# Side-chain preferences of a nanobody designed against a Paraburkholderia toxin

An aspartate on one helix of this Paraburkholderia toxin hydrogen-bonds to a stretch of backbone in the CDR3 loop of a designed nanobody. Nearby lies a largely helical surface of leucine, phenylalanine and methionine, bordered by charged residues. All structures and binding effects described here are computed rather than measured.

Target sequence: MSHPEYRLELAAEAQDDFEDILLHTLLTWGERQMQAYGDLLDRSLSTIRTNPNIGHVHPFVRDPYKCFQAGQHLIFYRVQDVTVFVVRILHSRMDPASRLD

Starting nanobody: AVQLQASGGGFVQPGGSLRLSCAASGFTVSSYIMGWFRQAPGKEREFVSYIRRRDGIAYYADSVKGRFTISRDNSKNTVYLQMNSLRAEDTATYYCAKLNVSVTGRGGNYIDYWGQGTQVTVSS

Both chains are numbered sequentially, without antibody conventions. Substitutions are always in the binder, and the residues they contact belong to the target. Each variant is compared with the baseline, the best design so far.

## 1. Y50R and V101D

Binder Y50 rests on target L23, and V101 on F18, E19 and L22. Together, Y50R and V101D are predicted to be detrimental to binding. R50 keeps L23 and pairs with D20, but D101 trades its packing for a negative charge beside E19, a plausible source of repulsion.

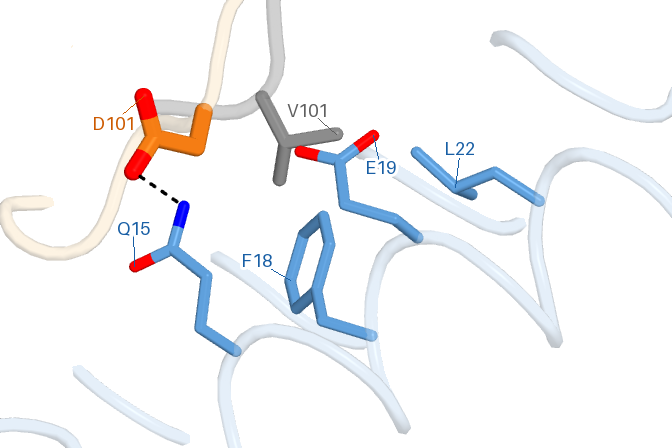
V101D with target Q15, F18, E19 and L22, showing the old side chain in gray, the new in orange and target residues in blue. These views use one predicted model apiece and draw its polar contacts as dashes; only those that persist from model to model count as bonds in the text.

## 2. R52T and Y110N

Binder R52 forms a salt bridge with target D20, while Y110 lies against L22, Q35 and G38. The substitutions leave predicted binding about as it is, and are not retained. T52 has no lasting contact and N110 only grazes the surface, so the contacts do not explain this tolerance.

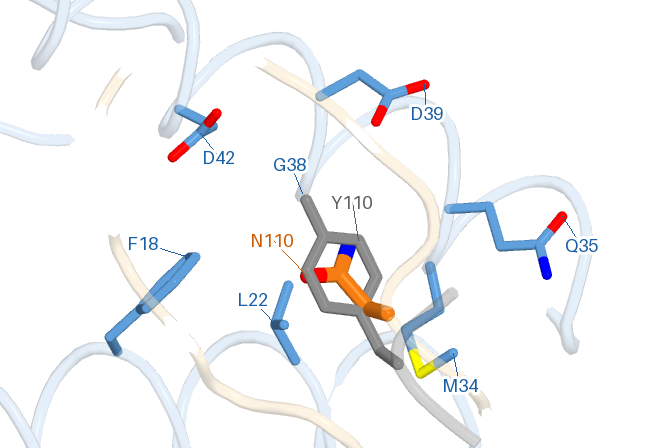
Y110N with target L22, M34, Q35, G38 and D39.

## 3. S102R

Binder S102 has no stable partner on the target. Modelled in the complex, the S102R variant is seemingly a stronger binder, and becomes the baseline. R102 merely brushes Q15 and F18. The benefit may be indirect, since binder R45 gains packing against target E31, and Y110 against M34.

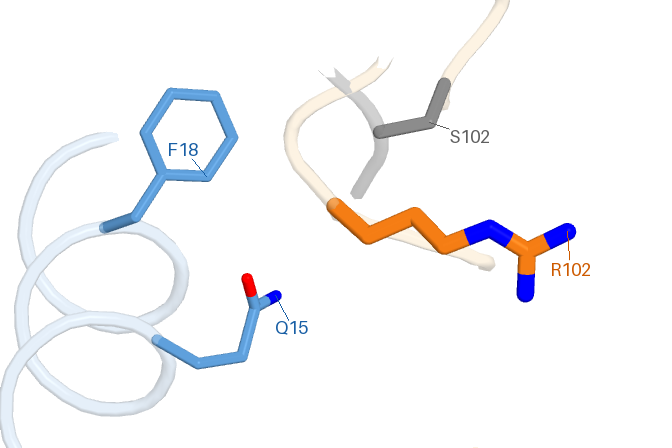
S102R beside target Q15 and F18.

## 4. R106N

Binder R106 hydrogen-bonds through its backbone to target D42. After R106N, the binder is expected to lose affinity. The backbone bond survives, but binder R45 and Y110 lose their recently gained packing, suggesting an effect beyond the substituted position.

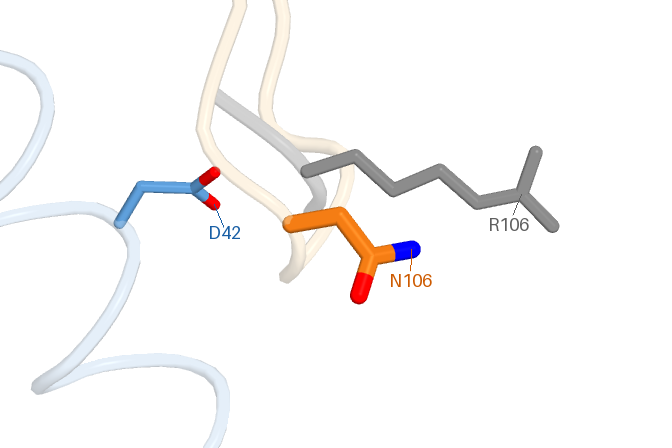
R106N beside target D42.

## 5. R52F and Y59V

Binder R52 pairs with target D20, and Y59 just reaches L27. R52F with Y59V is predicted to be roughly neutral, so the baseline stands. In a shifted pose, F52 covers E19, L22, L23 and L26, and V59 meets L26 and L27. Losing the salt bridge from binder R45 to target E31 may offset this packing.

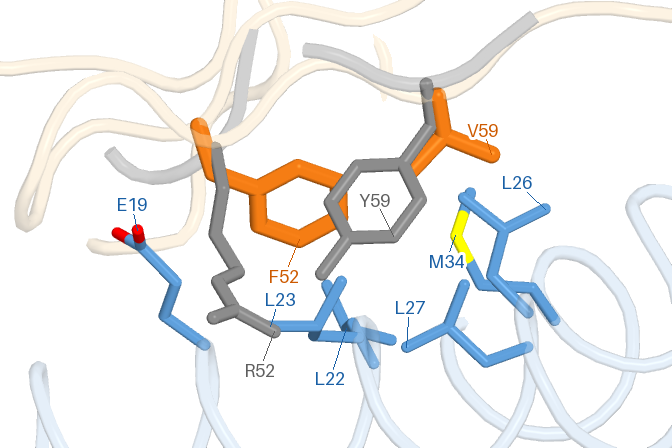
R52F and Y59V with target E19, L22, L23, L26 and L27, the old binder superposed on the new pose.

## 6. R102K and Y110E

Binder R102 skims target Q15 and F18, while Y110 packs against F18, L22, M34, Q35 and G38. These substitutions greatly weaken predicted binding. K102 remains peripheral, and E110 holds no steady contact. Glutamate probably suits neither the nonpolar surface nor the nearby target D39 and D42.

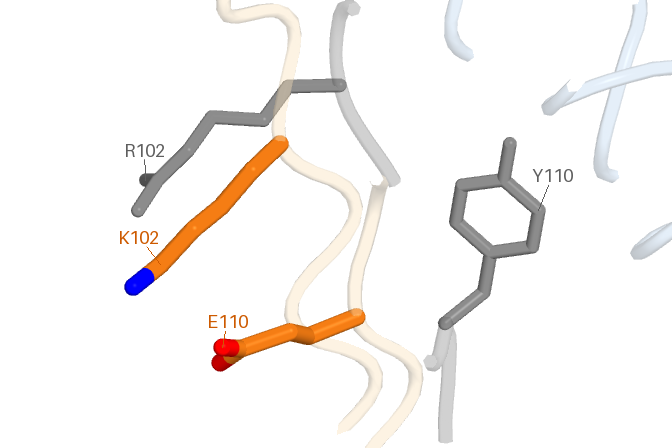
Y110E and R102K, with the old binder superposed on the new pose.

## 7. A58G and V101L

Binder A58 makes no steady contact, whereas V101 touches target F18, E19, L22 and L23 and bonds through its backbone to Q15. The modelled variant appears to bind more strongly, and both substitutions are carried forward. L101 packs against E19, L22 and L23, while binder Y59 gains target L27 and W114 gains E31. Leucine may seat the binder better, although glycine could also contribute.

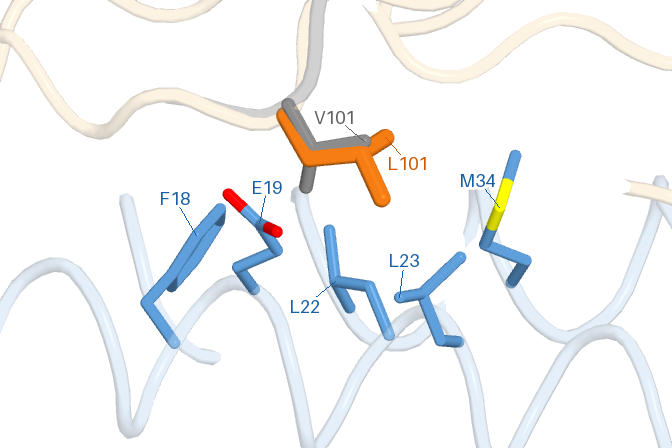
V101L among target F18, E19, L22, L23 and M34.

## 8. I33R and L101Y

Binder I33, in CDR1, and L101 both contact target E19 and L23, with L101 also reaching L22. After I33R and L101Y, a large loss in affinity is expected. R33 forms salt bridges with E19 and D20, and Y101 meets F18 and E19, but neither packs against the leucines. Charge pairing apparently cannot replace that hydrophobic fit.

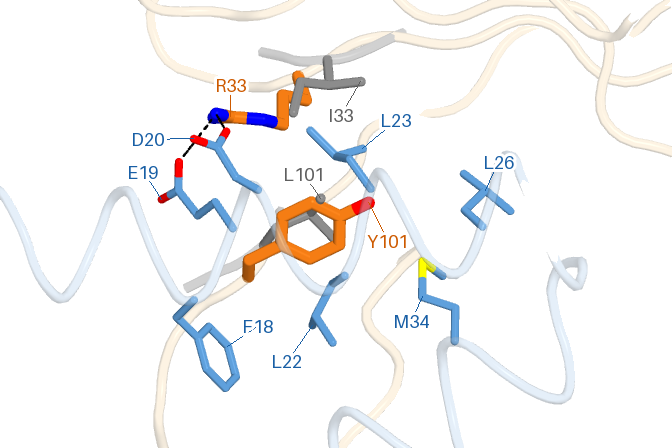
L101Y and I33R with target F18, E19, D20, L22 and L23.

## 9. Y50W and R53K

In CDR2, Y50 contacts target L23 and R53 pairs with E19. Y50W with R53K is computed to be detrimental to binding. K53 preserves the salt bridge, and W50 spreads over L22, L23 and L26. The larger ring may displace its neighbours, as binder I33 loses target L23 and Y59 loses L27.

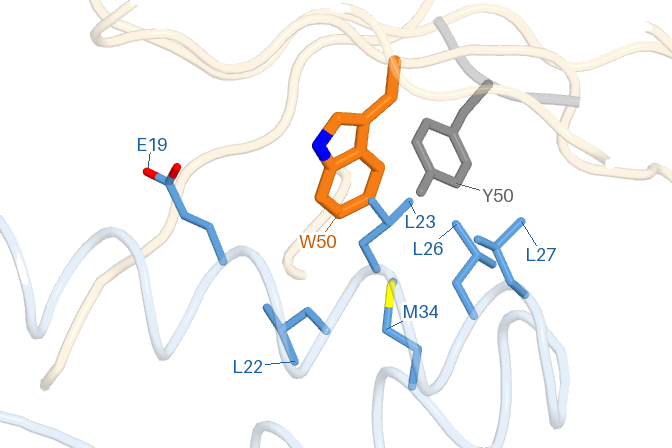
Y50W with target L22, L23, L26 and L27.

## 10. I111Y

Binder I111 sits against target E31 and M34. What I111Y does to predicted binding is weaken it. Y111 keeps both partners and adds a hydrogen bond to E31, but binder F37 loses target L26 and W114 loses E31. The added bulk probably disturbs the adjacent framework packing.

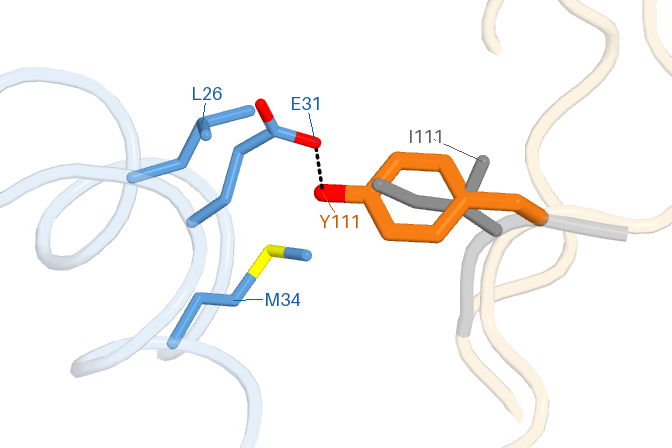
I111Y beside target L26, E31 and M34.

## 11. G107R and G108H

Binder G107 and G108 make backbone hydrogen bonds to target D42 and Q35, respectively. The modelled variant seems no different as a binder and is set aside. H108 keeps its bond, while R107 forms a salt bridge with D39, perhaps balancing the loss of D42 bonds from binder positions 106 and 107.

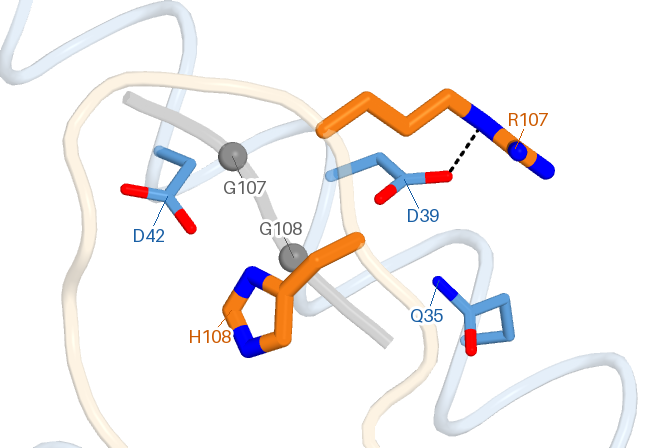
G107R and G108H with target Q35, D39 and D42.

## 12. R102K and V103A

Binder R102 lightly touches target Q15 and F18, and V103 packs among L10, F18 and L45. After R102K and V103A, the binder is predicted to gain affinity, and both enter the baseline. K102 stays marginal, while A103 retains F18 and adds a backbone bond to Q15. A smaller side chain may let the loop settle closer, though neither substitution is tested alone.

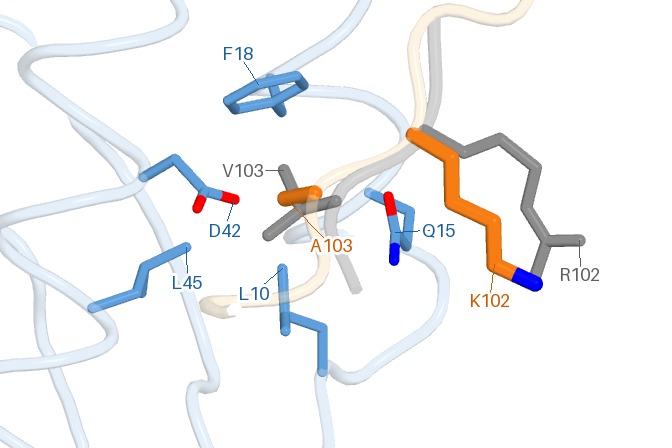
V103A and R102K with target L10, Q15, F18 and L45.

## 13. G105Y and Y110H

The backbone of binder G105 bonds to target D42 and S46, while Y110 covers F18, L22, Q35 and G38. The pair is predicted to be detrimental to binding. Y105 packs against L8, L45, S46 and R49, and H110 bonds to D42 but leaves G38. Lost backbone bonds from binder positions 105 and 106 to D42 may outweigh the additions.

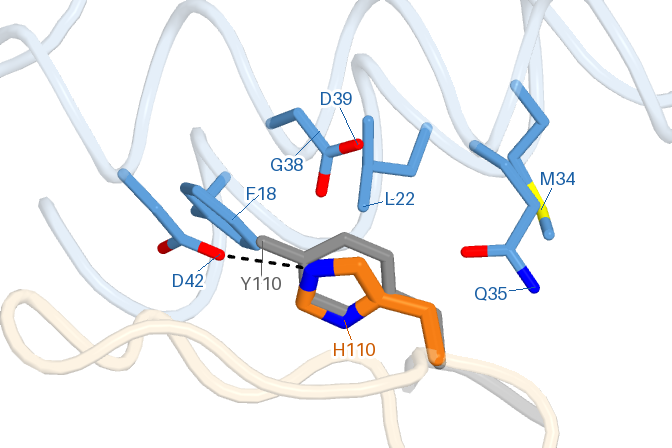
Y110H with target F18, L22, Q35, G38 and D42.

## 14. R53K and G105S

Binder R53 pairs with target E19, and G105 bonds to D42 and S46. These substitutions leave computed binding essentially unchanged and are not kept. Those contacts persist, and S105 adds packing against L8 and L45 and hydrogen bonding to R49. Serine seems small enough to fit, although its extra contacts bring no evident benefit.

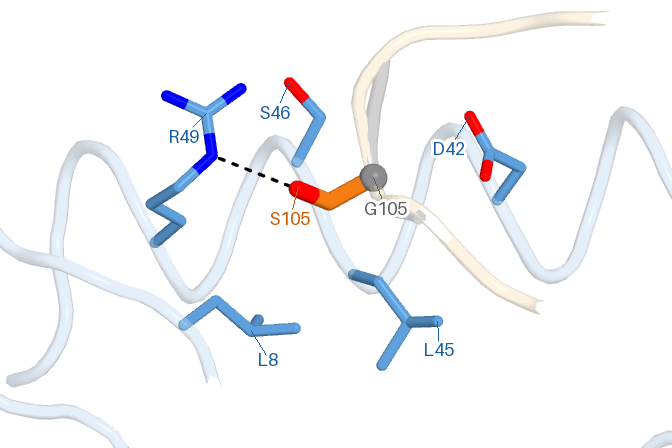
G105S among target L8, D42, L45, S46 and R49.

## 15. R106D and N109S

Binder R106 bonds to target D42 and lies near the like-charged R49, while N109 grazes Q35. As modelled, the variant binds about equally well, leaving the baseline in place. D106 keeps the backbone bond and forms a salt bridge with R49, and S109 remains peripheral. The cost of removing water from the charges may cancel their attraction.

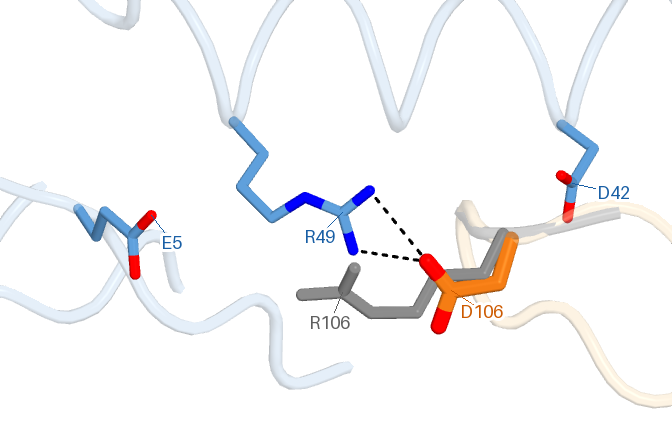
R106D with target E5, D42 and R49.

## 16. K102S and A103I

Binder K102 brushes target Q15 and F18, while A103 bonds to Q15 and rests on F18. After K102S and A103I, predicted affinity falls sharply. I103 contacts L10, F18, D42 and L45 but lacks the Q15 bond, so its bulk may prop the loop away. S102, which only skims F18, may share responsibility, since serine earlier ranks below arginine here.

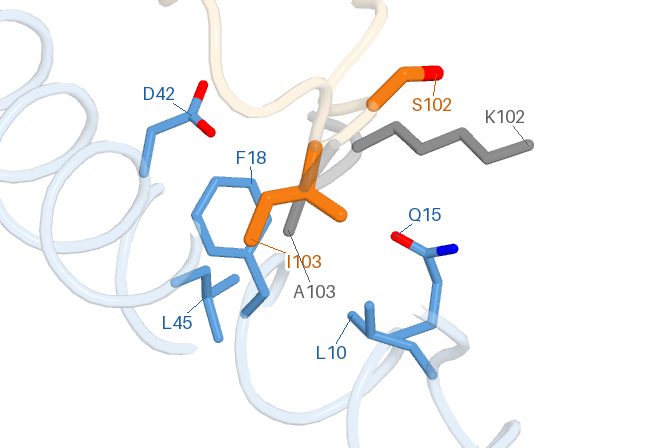
A103I and K102S with target L10, Q15, F18, D42 and L45.

## 17. Y50M and Y110R

Binder Y50 touches target L23, and Y110 spans F18, L22, Q35 and G38. Y50M with Y110R is expected to be detrimental to binding. M50 adds L26, while R110 forms salt bridges with D39 and D42 but leaves F18 and L22. The accompanying loss of backbone bonds from binder G105 and R106 may outweigh the charge pairing.

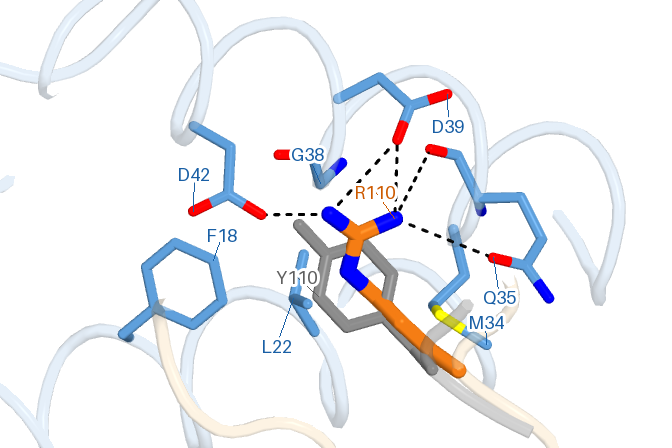
Y110R with target F18, L22, M34, Q35, G38, D39 and D42.

## 18. A103N and G105N

Binder A103 contacts target Q15 and F18, and G105 bonds to D42 and S46. The asparagines weaken predicted binding. N103 exchanges the Q15 backbone bond for a side-chain bond to D42, while N105 scarcely reaches that residue. Binder R106 and G107 also lose their D42 bonds, suggesting a distorted loop.

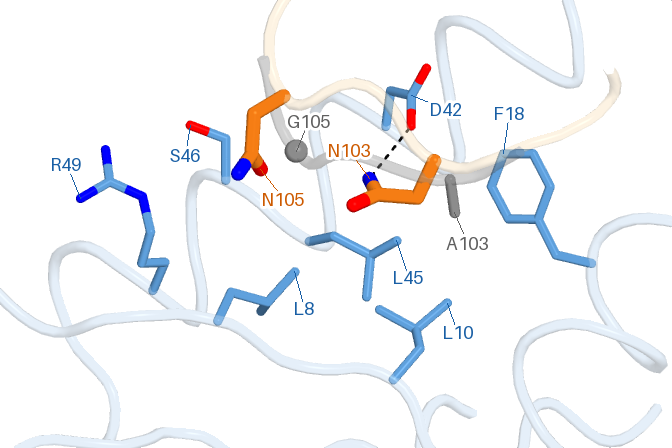
A103N and G105N with target L10, F18, D42, L45 and S46.

## 19. L101F and G107H

Binder L101 packs against target E19, L22, L23 and M34, and G107 bonds to D42. In the modelled complex, this variant is seemingly a weaker binder. F101 keeps the same partners, but H107 makes only glancing contact, and binder G105 and R106 lose backbone bonds. Either larger side chain could be shifting the loop.

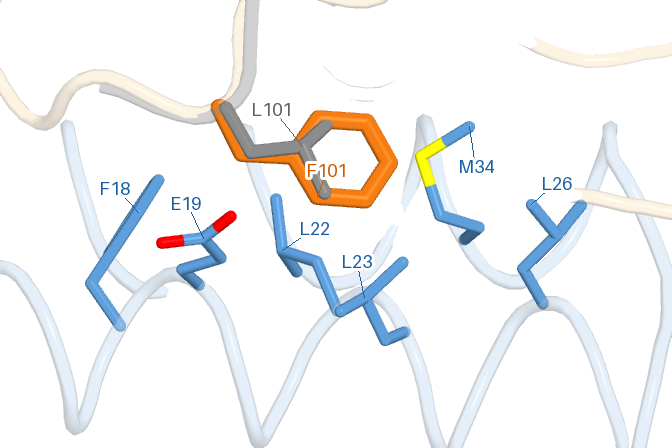
L101F among target F18, E19, L22, L23 and M34.

## What the target wants from a binder

The best design carries A58G, V101L, S102K and V103A. It is predicted to bind far better than the start, with a confidently modelled interface.

Final sequence: AVQLQASGGGFVQPGGSLRLSCAASGFTVSSYIMGWFRQAPGKEREFVSYIRRRDGIGYYADSVKGRFTISRDNSKNTVYLQMNSLRAEDTATYYCAKLNLKATGRGGNYIDYWGQGTQVTVSS

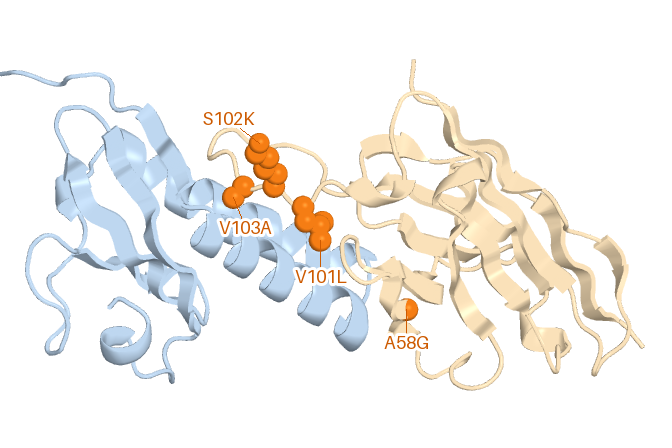
The final complex, with the target pale blue, the binder pale orange and side chains that differ from the start as orange spheres.

The predictions favor a compact CDR3 whose backbone, from binder T104 to G107, hydrogen-bonds to target D42. They prefer alanine at binder position 103 and glycine or serine at 105. Position 102 appears to suit a long basic side chain, despite making little contact.

On the hydrophobic surface, they favor leucine at binder position 101 against target L22, L23 and M34, with I33 and Y50 also covering L23. Binder Y110 spans target F18 to G38, although one variant tolerates asparagine there, and I111 fits against E31 and M34. The binder's framework completes the interface, with F37 and F47 on target L26, and E44 and R45 paired with target R32 and E31.

The predictions disfavor acidic or aromatic residues at binder position 101, charge at 110, bulk at 103 or 105, asparagine at 106 and tyrosine at 111. Most of these preferences come from paired substitutions and remain inferences. Added salt bridges accompany no predicted improvement, which suggests that close fit and backbone hydrogen bonding deserve priority.